# Nanobody mutants against a plasmid stabilization protein

The target is a plasmid stabilization protein from the Nitrospinae/Tectomicrobia group.

Target sequence: MIPVIFHQDAEAELKEAIAYYERQRAGLGISFQTEVEEAVQLIQQNPRRFPRHHEFGLRGYQTKRFPYTIFYLELDEAAWIVAVAHQRRRPGYWAHRISM

Starting nanobody, numbered sequentially rather than by an antibody scheme: QVQLVESGGGLVQAGGSLRLSCAASGNISSLYAMGWYRQTPGSQRELVATIYMHTSPKAGNTNYVDSVKGRFTISGDNAKNTVYLQMSSLKPEDTAVYYCNLRNYNPRTEKRDSYWGQGTQVTVSS

Here is the predicted structure of the unmutated complex.
Amino acid sequence: MIPVIFHQDAEAELKEAIAYYERQRAGLGISFQTEVEEAVQLIQQNPRRFPRHHEFGLRGYQTKRFPYTIFYLELDEAAWIVAVAHQRRRPGYWAHRISM
Amino acid sequence: QVQLVESGGGLVQAGGSLRLSCAASGNISSLYAMGWYRQTPGSQRELVATIYMHTSPKAGNTNYVDSVKGRFTISGDNAKNTVYLQMSSLKPEDTAVYYCNLRNYNPRTEKRDSYWGQGTQVTVSS
């Protein structure tokens, strides 16, 4: 399995979402974290598993139980997690994280 | 169109310390790695350490060659687009020219670009 590397803002988004859901109901944050961890494992096994978003070239996984998309790309034989994006956020708000 | 400016090399006695710095300028936001390589005359350039800039420091964002683990530390200052190599417990075999490297990735074209500094000499006397 390839390593996974979080952009620092993506990690902050993940932690914030976990904390938010745990405040809503005990164990809900753990459920969100578990779904993200399972998605990351699938990405590590096959980085091309999920479809590309053609505008930015990133791939996305939509969580099943939560309104989040995990945006990622493969870089240097690693999975680069660019955003853990709530679907109500402006599309592409994270684009500066991948601009040169 | 990335420029790399290295500093911090020099002469040091075995057991001593040096800190290398490399400041990058140009279009270097985000997704790619910076690092240090070293080379002695007659040898291939060897990876020393890399760091993925703008990433969490916890997991998988740094890599070291085995010979420097526990002695060298790579770190980044994202605001300055600068990478550092703190070298401690230096040995004569660490003597080399140290080169800064930056590798970009363009997600639209999938092109990878690599940029190198001019190199800085590190000499460790016994």
């Amino acid at each position: 399995m390839i390593p996974v590397i979080f952009h620092q803002d993506a990690e902050a988004e993940l932690k914030e979402a976990i904390a938010y859901y745990e405040r809503q109901r005990a164990g809900l944050g753990i459920s969100f974290q578990t779904e993200v961890e399972e998605a990351v494992q699938l990405i590590q096994q096959n980085p091309r598993r999920f479809p590309r978003h053609h505008e930015f070239g990133l791939r996305g996984y939509q969580t099943k139980r939560f309104p989040y998309t995990i945006f990622y790309l493969e870089l240097d034989e690693a999975a680069w997690i660019v955003a853990v994006a709530h679907q109500r956020r402006r599309p592409g708000y994270w684009a500066h994280r991948i601009s040169m | 169109q990335v420029q790399l400016v290295e500093s911090g090399g020099g002469l040091v006695q075995a057991g001593g310390s040096l800190r290398l710095s490399c400041a990058a300028s140009g279009n270097i936001s985000s997704l790619y790695a910076m690092g240090w390589y070293r080379q002695t005359p007659g040898s291939q350039r060897e990876l020393v350490a890399t760091i993925y800039m703008h990433t969490s420091p916890k997991a998988g964002n740094t890599n070291y060659v085995d010979s420097v683990k526990g002695r060298f530390t790579i770190s980044g200052d994202n605001a300055k687009n600068t990478v550092y190599l703190q070298m401690s417990s230096l040995k004569p075999e660490d003597t080399a020219v140290y080169y800064c490297n930056l590798r970009n990735y363009n997600p639209r074209t999938e092109k990878r670009d690599s940029y190198w500094g001019q190199g800085t000499q590190v000499t460790v006397s016994s």

All structures and binding effects here are computed predictions, not measurements.

Mutant 1. Y32N replaces a CDR1 tyrosine that only grazes the target's Trp80. The binder with Y32N is predicted to outbind the baseline, here the starting design, by a wide margin, and becomes the new baseline. Asn32 makes no lasting contact, but binder Ser30 gains a hydrogen bond to target His7, and binder Tyr105 and Arg112 reach target Ile98 and Leu75, respectively. Removing the bulky ring may let the neighboring loops seat better.

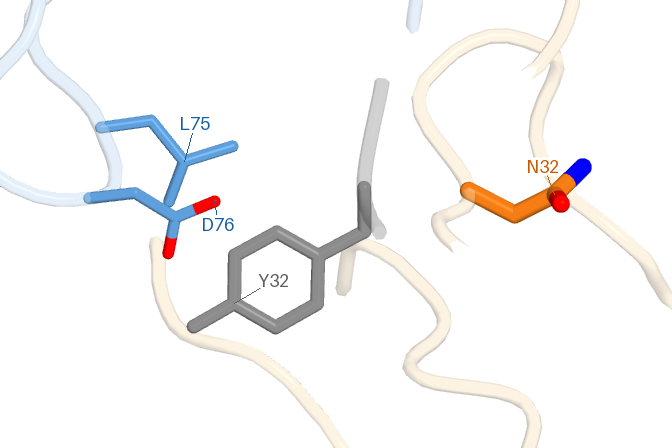
Y32N with target Leu75 and Asp76, showing the old side chain in gray, the new one in orange and target residues in blue. Here and below, any dashes link polar atoms that lie close in one sampled model; the description keeps to bonds found in a majority of the models.

Mutant 2. L31I changes the branching of a CDR1 leucine that rests against the target's Leu73, Trp80 and Ile98. The predicted effect on binding, judged against the baseline, is about neutral, and the baseline stays. Ile31 touches the same three residues, while binder Ser30 trades its hydrogen bond to target His7 for one to the His96 backbone. This hydrophobic patch seems to accept either isomer.

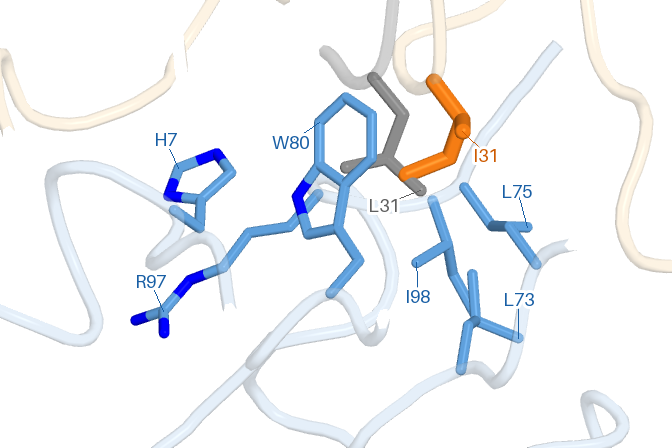
L31I with target His7, Leu73, Leu75, Trp80, Arg97 and Ile98.

Mutant 3. Y52W enlarges a CDR2 residue lying on the target's Ile5 and Trp80, and N106I alters a CDR3 residue touching target Met100. Carrying both, the binder is predicted to be much weaker than the baseline, and neither is kept. Trp52 adds target Leu75 and Ala78, and Ile106 still meets Met100, but binder Leu31 loses target Leu73 and Ile98. CDR1 may be pushed off its hydrophobic patch, though either mutation could be responsible.

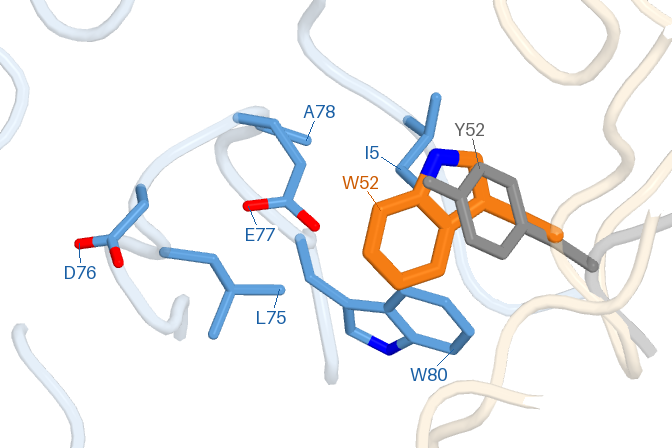
Y52W with target Ile5, Leu75, Asp76, Glu77, Ala78 and Trp80.

Mutant 4. R112Y replaces a CDR3 arginine that leans on the target's Leu75 and forms a salt bridge with Asp76. In this variant, the modelled bond with the target is about as strong as in the baseline, which stays. Tyr112 lies against both residues and hydrogen-bonds to target Trp80. The salt bridge thus looks replaceable, perhaps because the new contacts compensate.

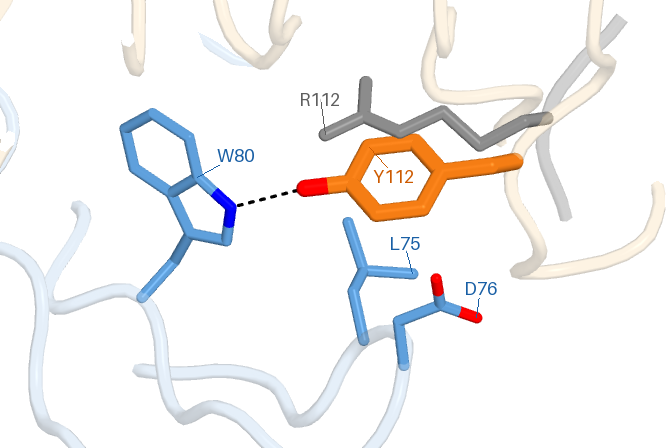
R112Y with target Leu75, Asp76 and Trp80.

Mutant 5. L31I returns, now with R112Q. Leu31 sits on the target's Leu73, Trp80 and Ile98, and Arg112 on Leu75 and Asp76. The binder with this pair is predicted to outbind the baseline, and both mutations are carried forward. Ile31 keeps the leucine's partners. Gln112 stays on Leu75 and swaps the salt bridge for a hydrogen bond to the Asp76 backbone, while binder Tyr52 gains target Ala78, and binder Tyr105 and Pro107 reach target Phe56. Since L31I alone is neutral, the gain probably comes from the shorter, uncharged glutamine or from the combination.

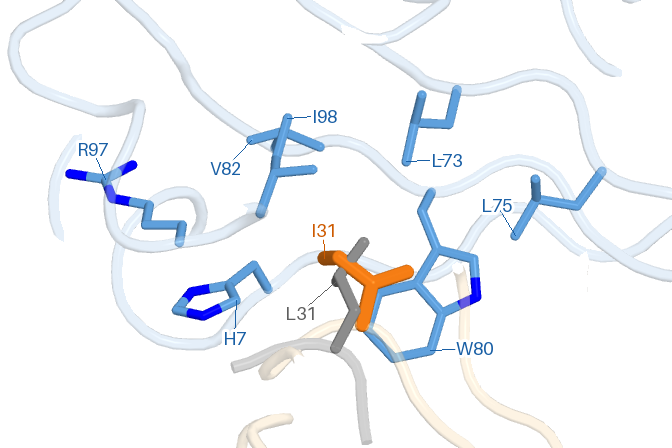
L31I with target His7, Leu73, Leu75, Trp80, Val82, Arg97 and Ile98.

Mutant 6. S30E puts an acid in place of a CDR1 serine that hydrogen-bonds to the target's His7 and the Arg97 backbone. The computed effect on binding is an improvement, and this mutant becomes the baseline. Glu30 keeps a hydrogen bond to His7 and lies along Arg97, and binder Arg103 gains contact with target Glu77. A negative charge plausibly suits the histidine and arginine well enough to offset the nearby like charge of target Asp9.

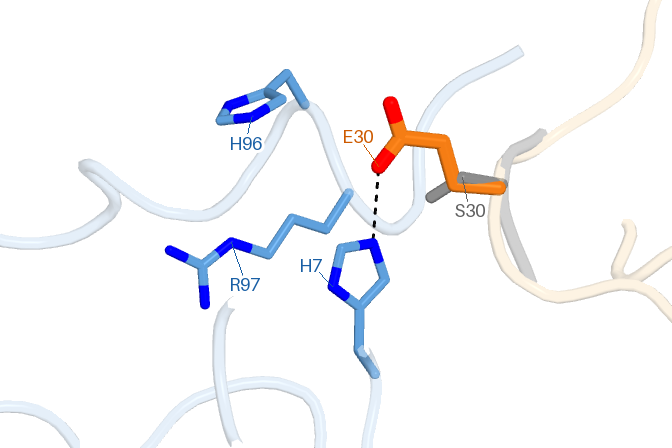
S30E with target His7, His96 and Arg97.

Mutant 7. Y52D and Y105S remove two aromatic rings. Tyr52 in CDR2 covers the target's Ile5, Ala78 and Trp80, and Tyr105 in CDR3 covers Leu73, Leu75 and Ile98. Carrying both mutations, the binder is expected to be far weaker than the baseline, and they are dropped. No reliable complex emerges. Small polar side chains would probably leave these hydrophobic surfaces uncovered, but the two effects cannot be separated.

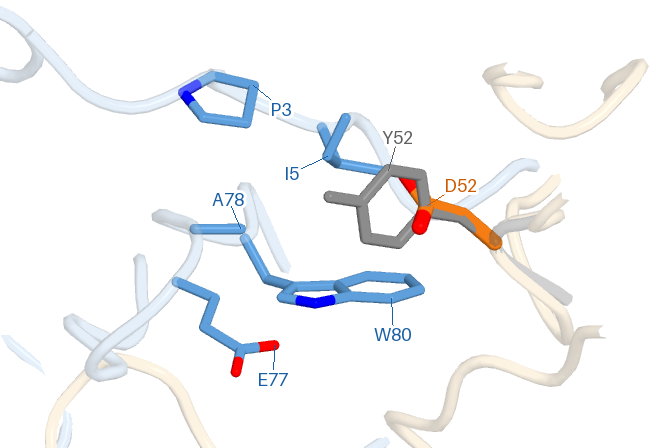
Y52D, overlaid on the baseline pose, with target Pro3, Ile5, Glu77, Ala78 and Trp80.

Mutant 8. H54F changes a CDR2 histidine whose backbone hydrogen-bonds to that of the target's Gln8. In the H54F variant, the predicted bond with the target is much weaker than in the baseline, which stays. The binder's placement becomes uncertain. Phenylalanine could in principle make the same backbone bond, so the contacts do not explain the loss. The histidine's shape or polarity may support the loop.

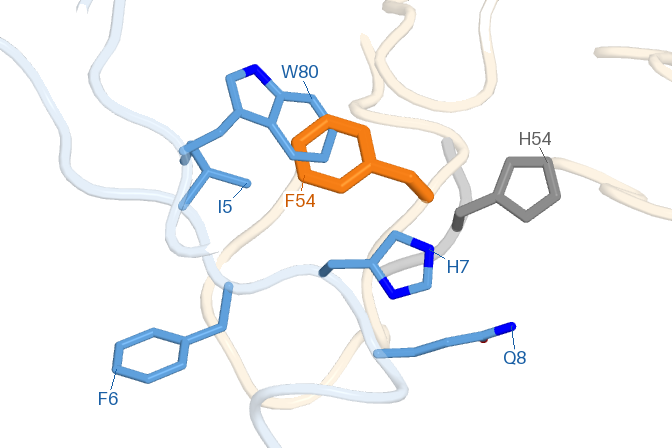
H54F, overlaid on the baseline pose, with target Ile5, Phe6, His7, Gln8 and Trp80.

Mutant 9. I28L alters a CDR1 residue that brushes the target's Ser99 and Met100, and H54D alters the histidine paired with the target's Gln8 backbone. The binder with both is predicted to underperform the baseline badly, and neither is kept. It has no trustworthy bound position. An aspartate might be repelled by target Asp9 and Glu11, and the result fits a preference for histidine, but I28L may contribute too.

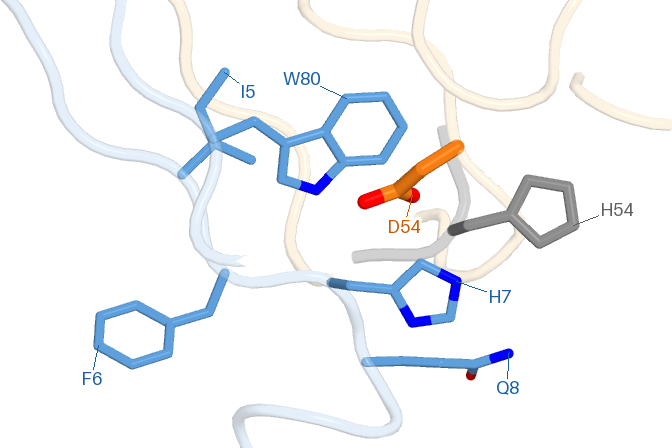
H54D with target Ile5, Phe6, His7, Gln8 and Trp80.

Mutant 10. M53Y replaces a CDR2 methionine in marginal contact with the target's Trp80, and Y105D replaces the tyrosine on target Leu73, Leu75 and Ile98. The predicted effect on binding is a large reduction, so the baseline stays. The docking is too uncertain to give contacts. Placing a carboxylate against three aliphatic side chains is likely costly, although the bulkier Tyr53 could also interfere.

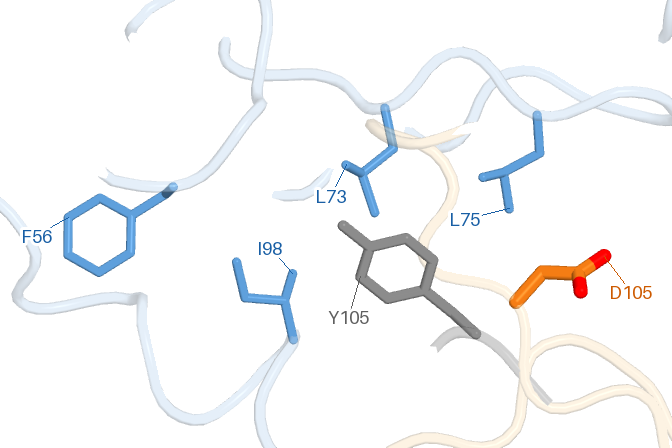
Y105D, overlaid on the baseline pose, with target Phe56, Leu73, Leu75 and Ile98.

Mutant 11. S29D changes a CDR1 serine that skims the target's Ile98, Ser99 and Met100, and T55I changes a CDR2 threonine resting on target Trp80. Carrying the pair, the binder is predicted to be far weaker than the baseline, and both are discarded. No dependable binding mode appears. A second acid beside binder Glu30 or the loss of the threonine hydroxyl could each matter, but the cause is unresolved.

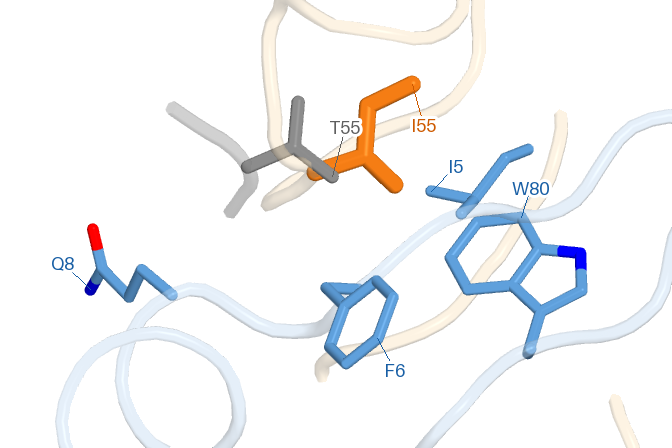
T55I with target Ile5, Phe6, Gln8 and Trp80.

Mutant 12. Y105M and N106V change adjacent CDR3 residues, the first touching the target's Leu73, Leu75 and Ile98, the second Met100. In this variant, the modelled bond with the target is much weaker than in the baseline, which stays. Met105 keeps both leucines and adds target Glu74 but loses Ile98. Val106 has no stable partner, and binder Asn27 also leaves Met100. Together the mutations seem to loosen the hold on the target's C-terminal end.

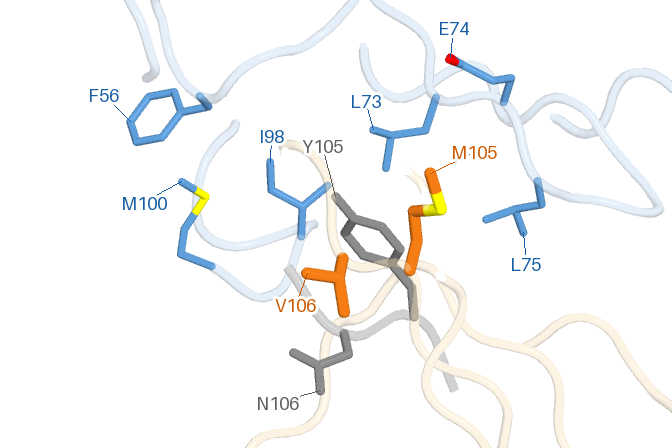
Y105M and N106V with target Phe56, Leu73, Glu74, Leu75, Ile98 and Met100.

Mutant 13. I31Y puts a ring in place of the CDR1 isoleucine on the target's Leu73, Trp80 and Ile98. The binder with I31Y is predicted to underperform the baseline and is set aside. Tyr31 keeps those partners and adds target His7, Val82 and Arg97, while binder Glu30 loses its contact with Arg97. More contact need not mean a better fit: a site that takes leucine or isoleucine may be crowded by tyrosine.

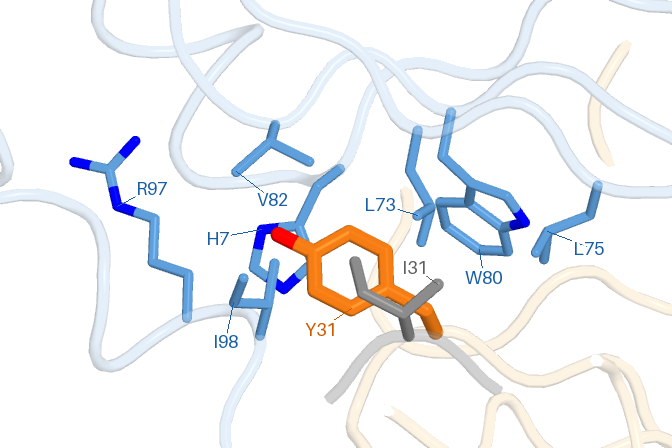
I31Y with target His7, Leu73, Leu75, Trp80, Val82, Arg97 and Ile98.

Mutant 14. I28M changes the CDR1 residue just within reach of the target's Ser99 and Met100, and P107M changes a CDR3 proline lying against Met100. The computed effect on binding is a reduction, and neither is kept. Met28 only grazes Met100, and Met107 moves to target Phe56 and Ile98. Binder Asn27, Ile31 and Arg103 lose contacts with target Met100, Leu73 and Glu77, respectively. Giving up the rigid proline may shift CDR3, though I28M could share the blame.

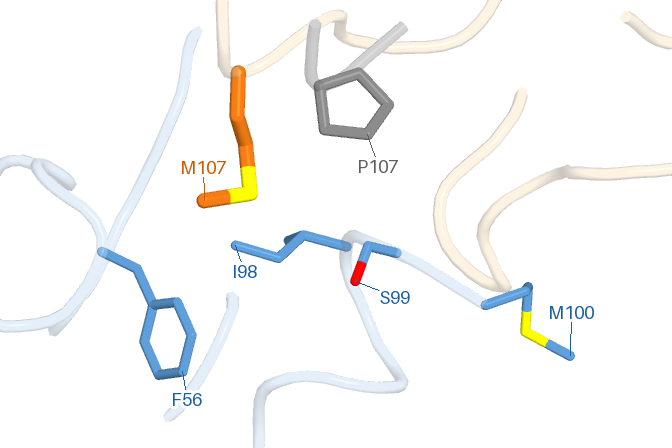
P107M with target Phe56, Ile98, Ser99 and Met100.

Mutant 15. R103Y replaces a CDR3 arginine salt-bridged to the target's Glu77, and Y105F takes the hydroxyl off the tyrosine on target Leu73, Leu75 and Ile98. Carrying both, the binder is expected to be much weaker than the baseline, which stays. The complex cannot be modelled reliably. Losing the charge pair is a plausible cause, since phenylalanine preserves the ring, but a role for the hydroxyl cannot be excluded.

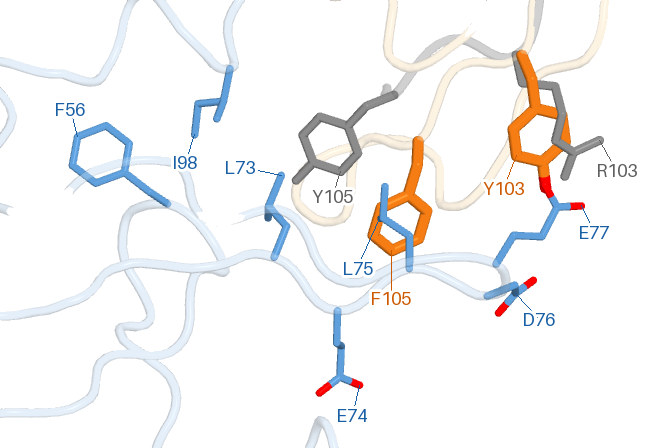
Y105F and R103Y, overlaid on the baseline pose, with target Phe56, Leu73, Glu74, Leu75, Asp76, Glu77 and Ile98.

Mutant 16. I28V shortens the CDR1 residue that brushes the target's Ser99 and Met100, and N106L replaces the CDR3 asparagine on Met100. In this variant, the predicted bond with the target is far weaker than in the baseline, and both are dropped. Neither new residue holds a contact, binder Asn27 leaves Met100, and binder Arg103 loses its salt bridge to target Glu77. Isoleucine, valine and leucine at position 106 all accompany large losses, suggesting that the asparagine shapes the loop, though each comes with a second mutation.

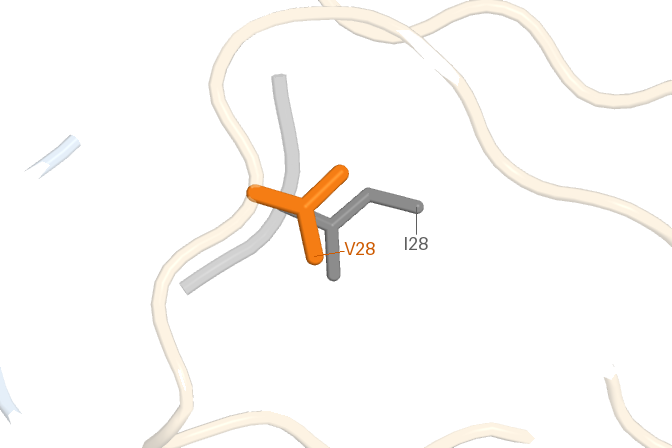
Close-up of I28V, with no target residue near enough to be drawn.

Mutant 17. E30R reverses the charge of the CDR1 glutamate that hydrogen-bonds to the target's His7, lies along Arg97 and sits near Asp9. The binder with E30R is predicted to underperform the baseline, which stays. Arg30 remains against Arg97 and hydrogen-bonds to the target's His96 backbone, but gives up His7. That lost bond and the positive charge beside Arg97 probably outweigh any relief of repulsion from Asp9.

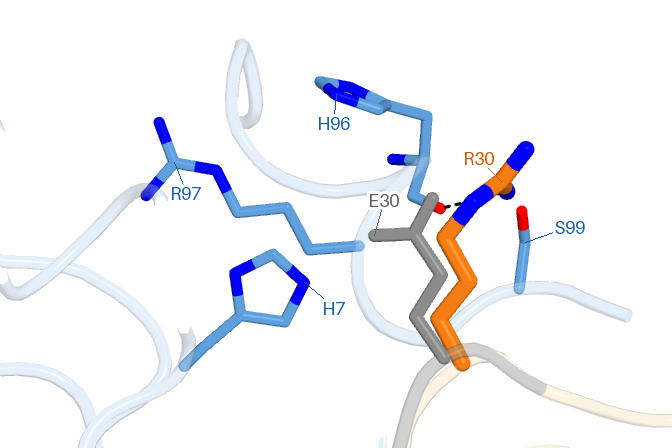
E30R with target His7, His96, Arg97 and Ser99.

Mutant 18. K58Y replaces a CDR2 lysine that forms a salt bridge with the target's Glu11. The predicted effect on binding is a large reduction, and the mutation is not kept. Tyr58 finds no lasting partner, binder Ile31 loses target Leu73, and the salt bridge from binder Arg103 to target Glu77 also breaks. The lysine's charge pair likely helps position the whole binder.

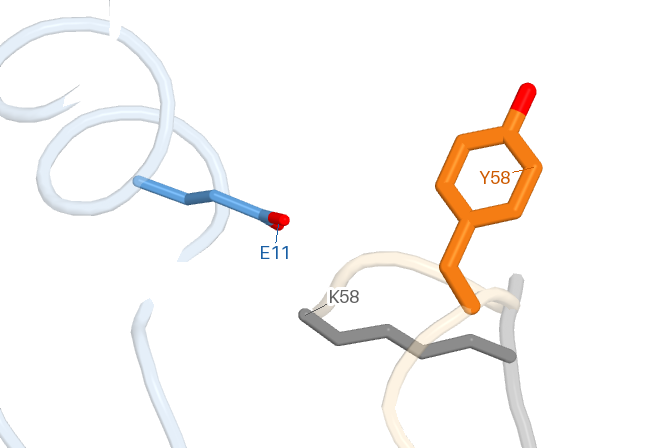
K58Y with target Glu11.

The best design overall is mutant 6, which carries S30E, L31I, Y32N and R112Q. It is predicted to bind far better than the starting design, and its interface is modelled with confidence.

Final sequence: QVQLVESGGGLVQAGGSLRLSCAASGNISEINAMGWYRQTPGSQRELVATIYMHTSPKAGNTNYVDSVKGRFTISGDNAKNTVYLQMSSLKPEDTAVYYCNLRNYNPRTEKQDSYWGQGTQVTVSS

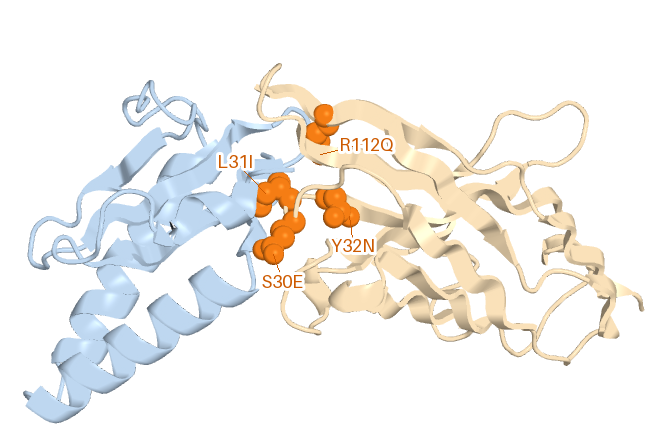
The final complex, with the target in pale blue, the binder in pale orange and the side chains that differ from the start as orange spheres.

The predictions favor a binder that covers the target's hydrophobic surface with closely fitting side chains. That means isoleucine or leucine at binder position 31 against target Leu73, Trp80 and Ile98, Tyr52 against target Ile5, Ala78 and Trp80, and Tyr105 against target Leu73, Leu75 and Ile98. The evidence for the two tyrosines comes only from double mutants.

Around this core, the predictions favor binder Glu30 beside target His7 and Arg97, His54 at the target's Gln8 backbone, and Lys58 paired with target Glu11. Less directly, they support keeping binder Arg103 opposite target Glu77, and Asn106 and Pro107 at target Met100. Position 32 does much better with asparagine than tyrosine, apparently without needing a contact of its own. Position 112 is tolerant: it needs no salt bridge to target Asp76, and glutamine is favored there in combination with Ile31.

The modelled results argue against tyrosine at binder positions 31 and 32, arginine at 30, phenylalanine at 54 and removal of the charge at 58. More tentatively, they disfavor small polar residues at 52 and 105 and aliphatic ones at 106. Extra contacts at one position are a poor guide when the neighboring residues lose theirs.